The starting design is a helical minibinder of 86 residues that lays its first and third helices against a NIL domain-containing protein from Cyanophyceae. All structures and outcomes described here are computed rather than measured, and real binding may differ.

Target sequence: MTIDTRPITKDVKIRIPEDLHDEPVISQLISQYGVVVNIVSASLGAHAGSGWFHLNLTGNAAQIQTAIAYLNDLDIEIWEDHHDPNTAL

Starting binder: GKEEIIKAVKLVFGNYFNSFLSQFEDRLDDEEAEEIKKEYEEFIEDVFEKIRNSDLSEDDLEEFANEQIKKFIERFNELMRVLLSR

Computed backbone of the complex, before any changes:
Amino acid sequence: MTIDTRPITKDVKIRIPEDLHDEPVISQLISQYGVVVNIVSASLGAHAGSGWFHLNLTGNAAQIQTAIAYLNDLDIEIWEDHHDPNTAL
Amino acid sequence: GKEEIIKAVKLVFGNYFNSFLSQFEDRLDDEEAEEIKKEYEEFIEDVFEKIRNSDLSEDDLEEFANEQIKKFIERFNELMRVLLSR
């Protein structure tokens, strides 16, 4: 099996809910999963106390996969293609 | 209300700034890091003070907060581009 180590960039939008205010979500993507994160934009979320983030995640395919698994384990909403929420993972 | 907007602004700014430090702290000498942390702290405290003292409607206050988030991100994304180029 050939491991592709080339960095790729994946666009995602996430909503971090208020109950994760003690979780350093975006820093964890960087420090624990080795992903470079560019926060393209952010805004207040539709639910009070939450925030929406438009992120560029840069890393190899395995790093991106494990970073997304972490977000899913936290039940964070992820929109990768912005057309169909069922295509997230 | 104001407290929920402040919570969301704290969440956004905190996640942004902590991610910035995680990626760029080692590219900064101590004086640069101190000035950047001071700029961050002054910016967010100014935003919170304006929110607390505002007579704006909740919708207008959310718009104000989103404008401040946009300014903050644009400012620090520009700083990141400078740091990556040197």
């Amino acid at each position: 099996m050939t491991i592709d180590t080339r960095p790729i960039t994946k666009d995602v939008k996430i909503r971090i809910p208020e109950d994760l205010h003690d979780e350093p979500v975006i820093s964890q993507l960087i420090s624990q999963y080795g992903v470079v994160v560019n926060i393209v934009s952010a805004s207040l979320g539709a639910h009070a106390g939450s925030g929406w983030f438009h992120l560029n995640l840069t890393g190899n395919a395995a790093q991106i996969q494990t970073a997304i698994a972490y977000l899913n384990d936290l039940d964070i909403e992820i929109w990768e293609d912005h057309h169909d929420p069922n295509t997230a993972l | 209300g104001k407290e929920e907007i402040i919570k969301a602004v704290k969440l956004v700014f905190g996640n942004y700034f902590n991610s910035f430090l995680s990626q760029f702290e080692d590219r900064l000498d101590d004086e640069e890091a101190e000035e950047i942390k001071k700029e961050y702290e002054e910016f967010i405290e100014d935003v919170f003070e304006k929110i607390r003292n505002s007579d704006l409607s909740e919708d207008d206050l959310e718009e104000f907060a989103n404008e401040q988030i946009k300014k903050f991100i644009e400012r620090f994304n520009e700083l990141m581009r400078v740091l990556l180029s040197r």

Along binder helix 1, Leu11, Val12 and Asn15 gather around target Phe53, while Ser19, Ser22 and Gln23 lie against the target helix bearing Ile26 and Ile30. Helix 3 follows a target strand from Ile39 to Leu44. There, binder Ile69 and Ile73 provide nonpolar packing, flanked by Asn66 and Asn77, which hydrogen-bond to the strand's backbone. Each candidate is made from the best design so far, called the parent, and compared with it.

The first candidate has phenylalanine in place of Tyr16 and methionine in place of Gln23, both in helix 1. The tyrosine rests on target Ile39, and the glutamine touches target Ile30 and hydrogen-bonds to the Val37 backbone. With these mutations, the binder is predicted to bind far less avidly. The new side chains keep the packing, but the Val37 bond disappears, as do those from binder Asn18 and Asn77. Removing polar groups without gaining contacts is the likely cost.

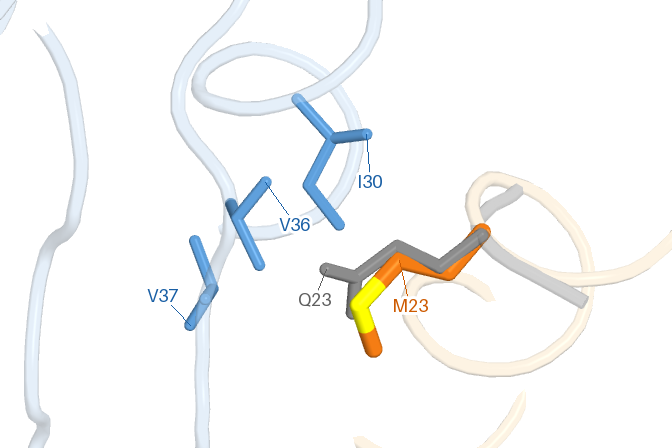
Methionine in place of Gln23 near target Ile30, Val36 and Val37, with the old side chain gray, the new one orange and target residues blue. In every panel, a dashed line is a polar contact in that particular model; the text goes by what most predictions agree on, which may be fewer bonds.

Next come phenylalanine in place of Asn66 and tryptophan in place of Ile69, where helix 3 covers target Ala42, Ser43 and Leu44. The prediction flags this pair as probably far looser than the parent. No reliable bound arrangement emerges, so new contacts cannot be read. Two large rings may be too much to fit against the strand.

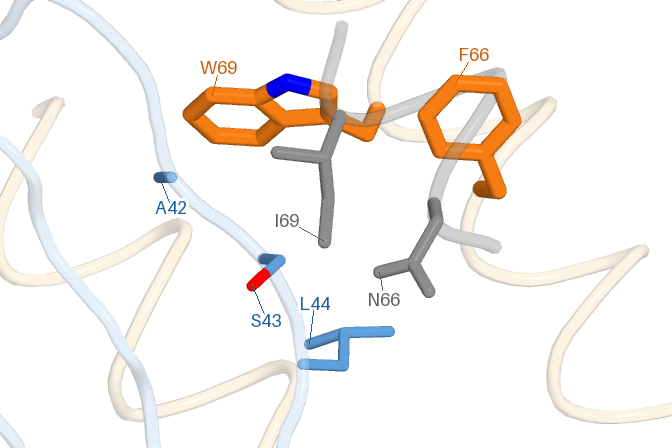
Tryptophan in place of Ile69 and phenylalanine in place of Asn66, with target Ala42, Ser43 and Leu44.

Another candidate carries lysine in place of Asn15 and leucine in place of Ser19. Both original residues touch target Ile26, and they hydrogen-bond to its backbone and to Ser27, respectively. As modelled, this binder grips the target much worse. The lysine bonds instead to the backbone of target Leu20, His21 and Glu23, and the leucine spreads over Ile26, Ile30, Val37 and Ile39. Binder Asn18 and Ser22 lose their contacts, suggesting that the longer side chains disturb how the helices meet.

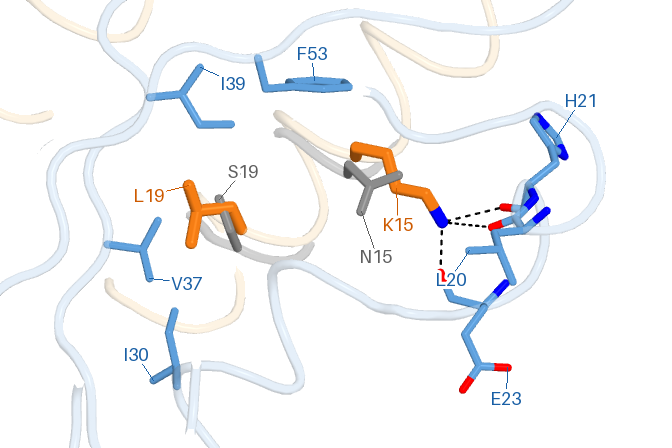
Lysine in place of Asn15 and leucine in place of Ser19, among target residues including His21, Ile30 and Ile39.

Near the start of helix 1, histidine goes in place of Ile5 and tyrosine in place of Lys7, residues that only graze target Leu44 and Gly49. The computed verdict is affinity-reducing. The histidine stays at the margin, and the tyrosine leans on target His21. These contacts do not explain the decline.

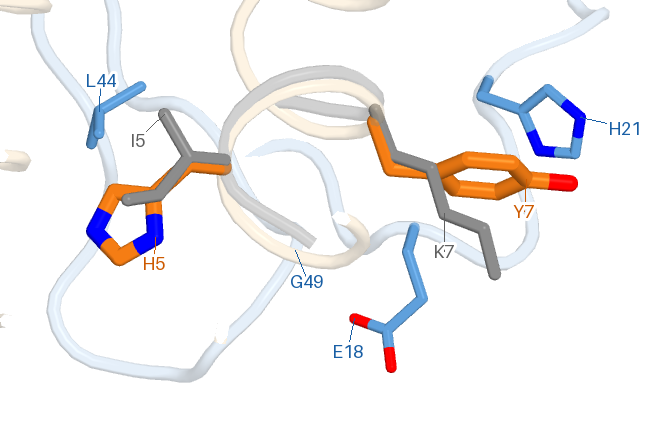
Tyrosine in place of Lys7 and histidine in place of Ile5, with target Glu18, His21, Leu44 and Gly49.

Leucine in place of Tyr16 and isoleucine in place of Gln23 revisit the residues that meet target Ile39, Ile30 and the Val37 backbone. In the prediction, the pair appears to be neutral. The bonds from binder Gln23 and Asn77 are again lost, but the leucine reaches target Ala42 and Phe53 as well as Ile39. That broader packing, which phenylalanine lacks, may offset the losses. The parent is retained.

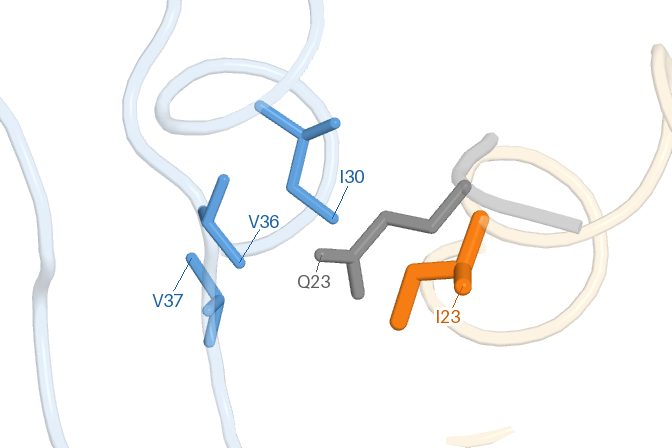
Isoleucine in place of Gln23, beside target Ile30, Val36 and Val37.

The following candidate has glycine in place of Ser22, which touches target Ile30, and histidine in place of Ile69, which covers target Ala42 through Leu44. Where these mutations are made, predicted affinity falls sharply. The binder cannot be placed with confidence. Glycine tends to destabilize helices, and histidine brings a polar ring to a largely nonpolar contact, so either could be responsible.

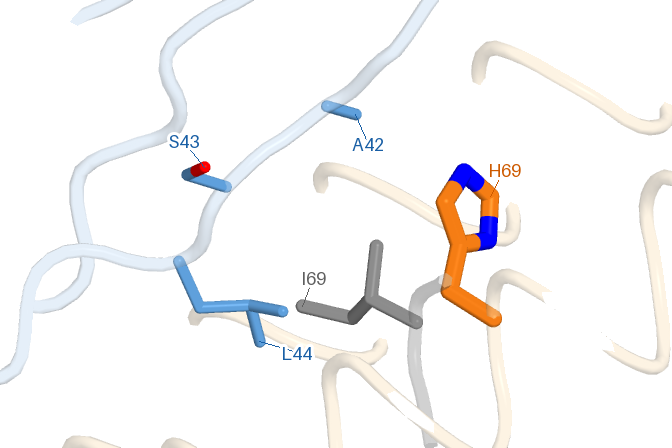
Histidine in place of Ile69, beside target Ala42, Ser43 and Leu44.

Now consider isoleucine in place of Tyr16, the partner of target Ile39, with tyrosine in place of Asn66, which touches target Ser43 and Leu44 and bonds to the latter's backbone. Modelling suggests this binder may well bind less avidly. The isoleucine meets only Ile39 and the new tyrosine only Ser43. Binder Ile69 slips off target Leu44, and both hydrogen bonds from helix 3 to the strand vanish, probably with too little new packing to compensate.

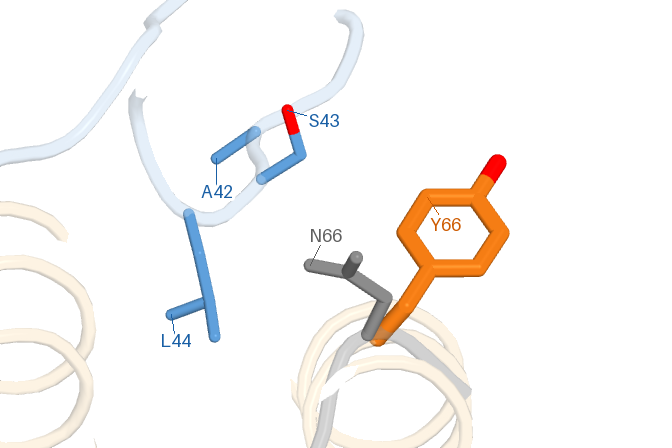
Tyrosine in place of Asn66, beside target Ala42, Ser43 and Leu44.

Alanine in place of Ile69 and lysine in place of Ile73 alter the helix 3 pair that spans target Ser41 through Leu44. This candidate is flagged in the prediction as probably much looser than the parent. The alanine scarcely reaches target Ala42, the lysine trades packing for a bond to the Val40 backbone, and binder Asn77 loses its bond. A new contact between binder Ala8 and target Leu44 seems a poor substitute for the lost nonpolar surface.

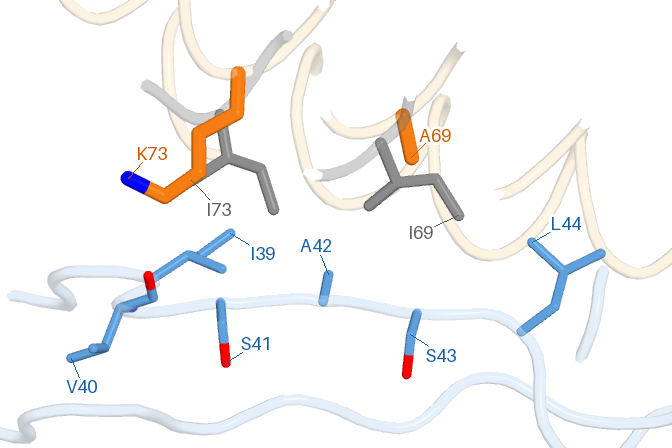
Lysine in place of Ile73 and alanine in place of Ile69, along target Ile39 through Leu44.

Threonine in place of Val12, which sits on target Phe53, is then paired with tyrosine in place of Ile69, over target Ala42 through Leu44. This binder is expected to grip the target far worse. Its bound position is too uncertain to interpret. Every candidate that replaces Ile69 fares badly, hinting that its size and shape matter, although each also carries a second mutation.

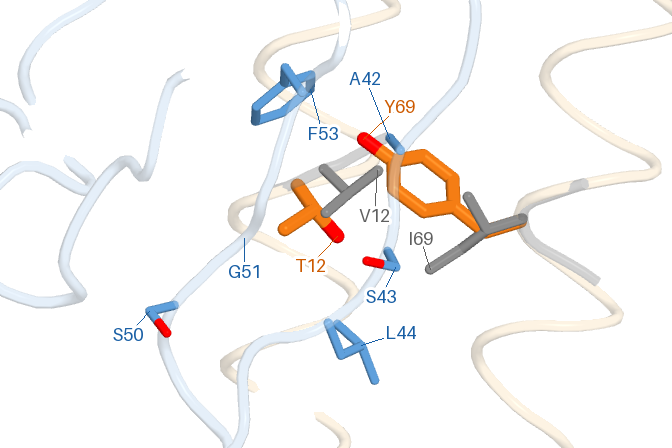
Threonine in place of Val12 and tyrosine in place of Ile69, with target residues including Ala42, Leu44 and Phe53.

The next candidate has arginine in place of Lys7, which brushes target Gly49, and alanine in place of Ser22, which rests on target Ile30. The computed verdict is affinity-enhancing. The arginine lies against target Glu18 and forms a salt bridge with it, while the alanine keeps the Ile30 contact and binder Asn18 loses its bond to target Ser27. Both the charge pairing and a helix-favoring, nonpolar alanine could contribute. This candidate becomes the parent.

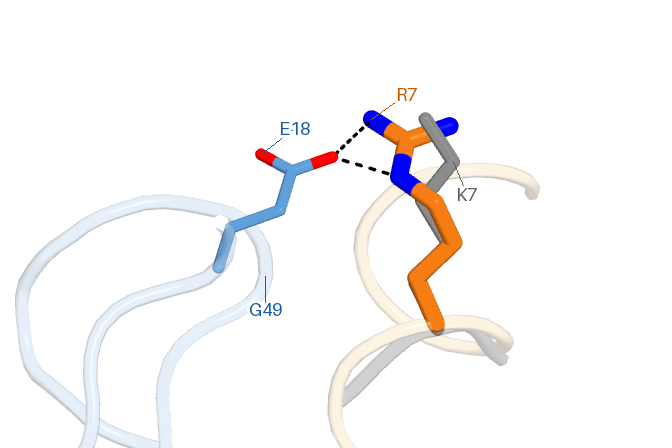
Arginine in place of Lys7, with target Glu18 and Gly49.

Leucine in place of Glu4 and phenylalanine in place of Glu62 change residues in helices 1 and 3 that touch target Ala48 and Leu44, respectively. Their effect on predicted binding appears to be neutral. Each new side chain keeps the same partner, so extra hydrophobicity seems to offer little here. Neither is carried forward.

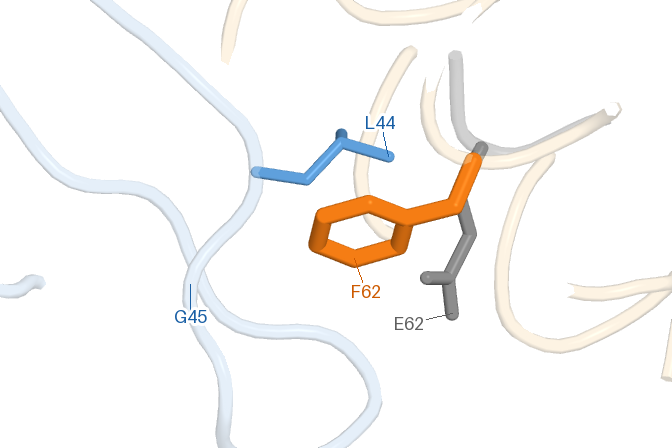
Phenylalanine in place of Glu62, beside target Leu44 and Gly45.

Phenylalanine in place of Glu62, the neighbor of target Leu44, is also tried with isoleucine in place of Leu79, a helix 3 residue with no consistent target contact. Here the binder's modelled affinity is preserved. The ring again rests on Leu44 and the isoleucine finds no steady partner, supporting the idea that position 62 is tolerant. The parent stays.

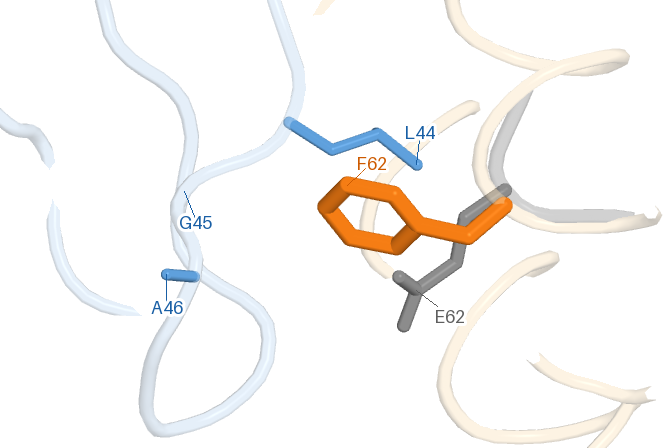
Phenylalanine in place of Glu62, with target Leu44, Gly45 and Ala46.

Back in helix 1, glycine goes in place of Ala8, which contacts target Gly49, and alanine in place of Ser19, which contacts target Ile26. By the prediction, the binder may well bind more avidly. The glycine only skims target Leu44, Gly49 and Ser50, and the alanine stays on Ile26. Alanine plausibly suits that nonpolar neighbor better than serine, and glycine may give the target loop room, but their effects cannot be separated. Both mutations pass into the new parent.

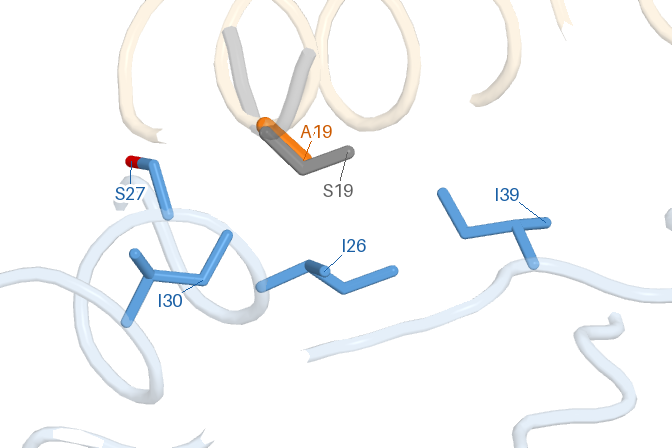
Alanine in place of Ser19, with target Ile26, Ser27, Ile30 and Ile39.

From this parent comes glutamine in place of Arg7, the partner of target Glu18, with valine in place of Leu11, which now touches target Ile16, His21 and Phe53. This binder is predicted to grip the target worse. The glutamine settles on target Gly49, and the shorter valine no longer reaches Phe53. Losing the salt bridge, the aromatic contact or both probably accounts for the result.

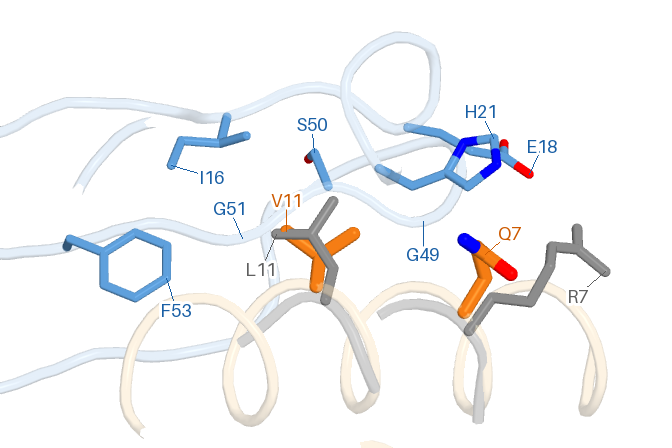
Valine in place of Leu11 and glutamine in place of Arg7, with target residues including Ile16, Glu18, His21 and Phe53.

Glutamine in place of Glu4, which lies on target Ala48, is combined with tryptophan in place of Leu11, amid target Ile16, His21 and Phe53. Modelling flags the combination as probably looser than the parent. The tryptophan keeps those partners, adds target Gly51 and bonds to the His21 backbone, while the glutamine bonds to the backbone of target His47. However, binder Arg7 loses its salt bridge and Asn15 its bond to target Ile26. The bulky ring may displace interactions worth more than those gained.

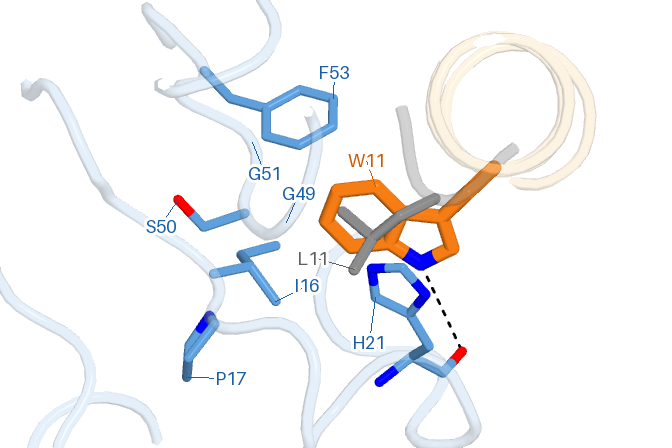
Tryptophan in place of Leu11, among target residues including Ile16, His21, Gly51 and Phe53.

Glutamine in place of Glu4, beside target Ala48, is also paired with glutamate in place of Ala65, which just reaches target Leu44 from helix 3. The computed verdict is affinity-reducing. The glutamine stays on Ala48, the glutamate presses against Leu44, and binder Arg7 loses its close packing with target Glu18 while keeping the salt bridge. A charge beside leucine may be unfavorable, though the glutamine could share the blame.

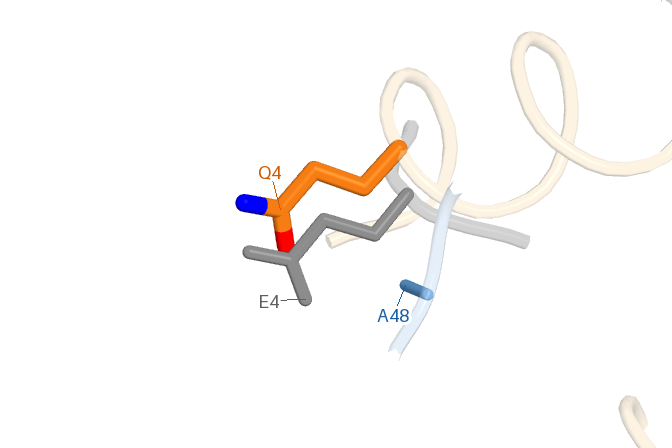
Glutamine in place of Glu4, beside target Ala48.

The best design overall carries arginine in place of Lys7, glycine in place of Ala8, and alanine in place of both Ser19 and Ser22. It is predicted to bind far better than the starting design, and its interface is modelled with confidence.

Final binder: GKEEIIRGVKLVFGNYFNAFLAQFEDRLDDEEAEEIKKEYEEFIEDVFEKIRNSDLSEDDLEEFANEQIKKFIERFNELMRVLLSR

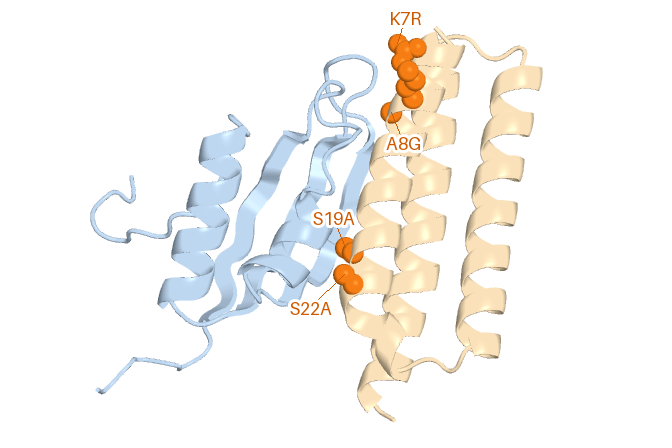
The whole final complex, with the target pale blue, the binder pale orange and the side chains that differ from the start as orange spheres.

Against this target, the predictions favor closely fitting nonpolar side chains flanked by specific polar contacts. On binder helix 3, that means keeping Ile69 and Ile73 against the target strand, with Asn66 and Asn77 bonding to its backbone. On helix 1, it means Leu11 and Val12 against target Phe53, Tyr16 on target Ile39, and Asn15 and Gln23 bonding to the target backbone, although leucine at 16 with isoleucine at 23 serves about as well. The predicted gains come in pairs: an arginine at 7 that reaches target Glu18 with an alanine at 22 facing target Ile30, and a glycine at 8 with an alanine at 19 facing target Ile26.

The predictions disfavor candidates with rings at binder positions 66 or 69, alanine at 69 with lysine at 73, a smaller or much larger residue at 11, longer side chains at 15 and 19, or a charge at 65, though all these lessons rest on paired mutations. Hydrophobic replacements at 4 and 62 bring no evident benefit, and added contacts are no guarantee of improvement when they displace existing hydrogen bonds or the salt bridge.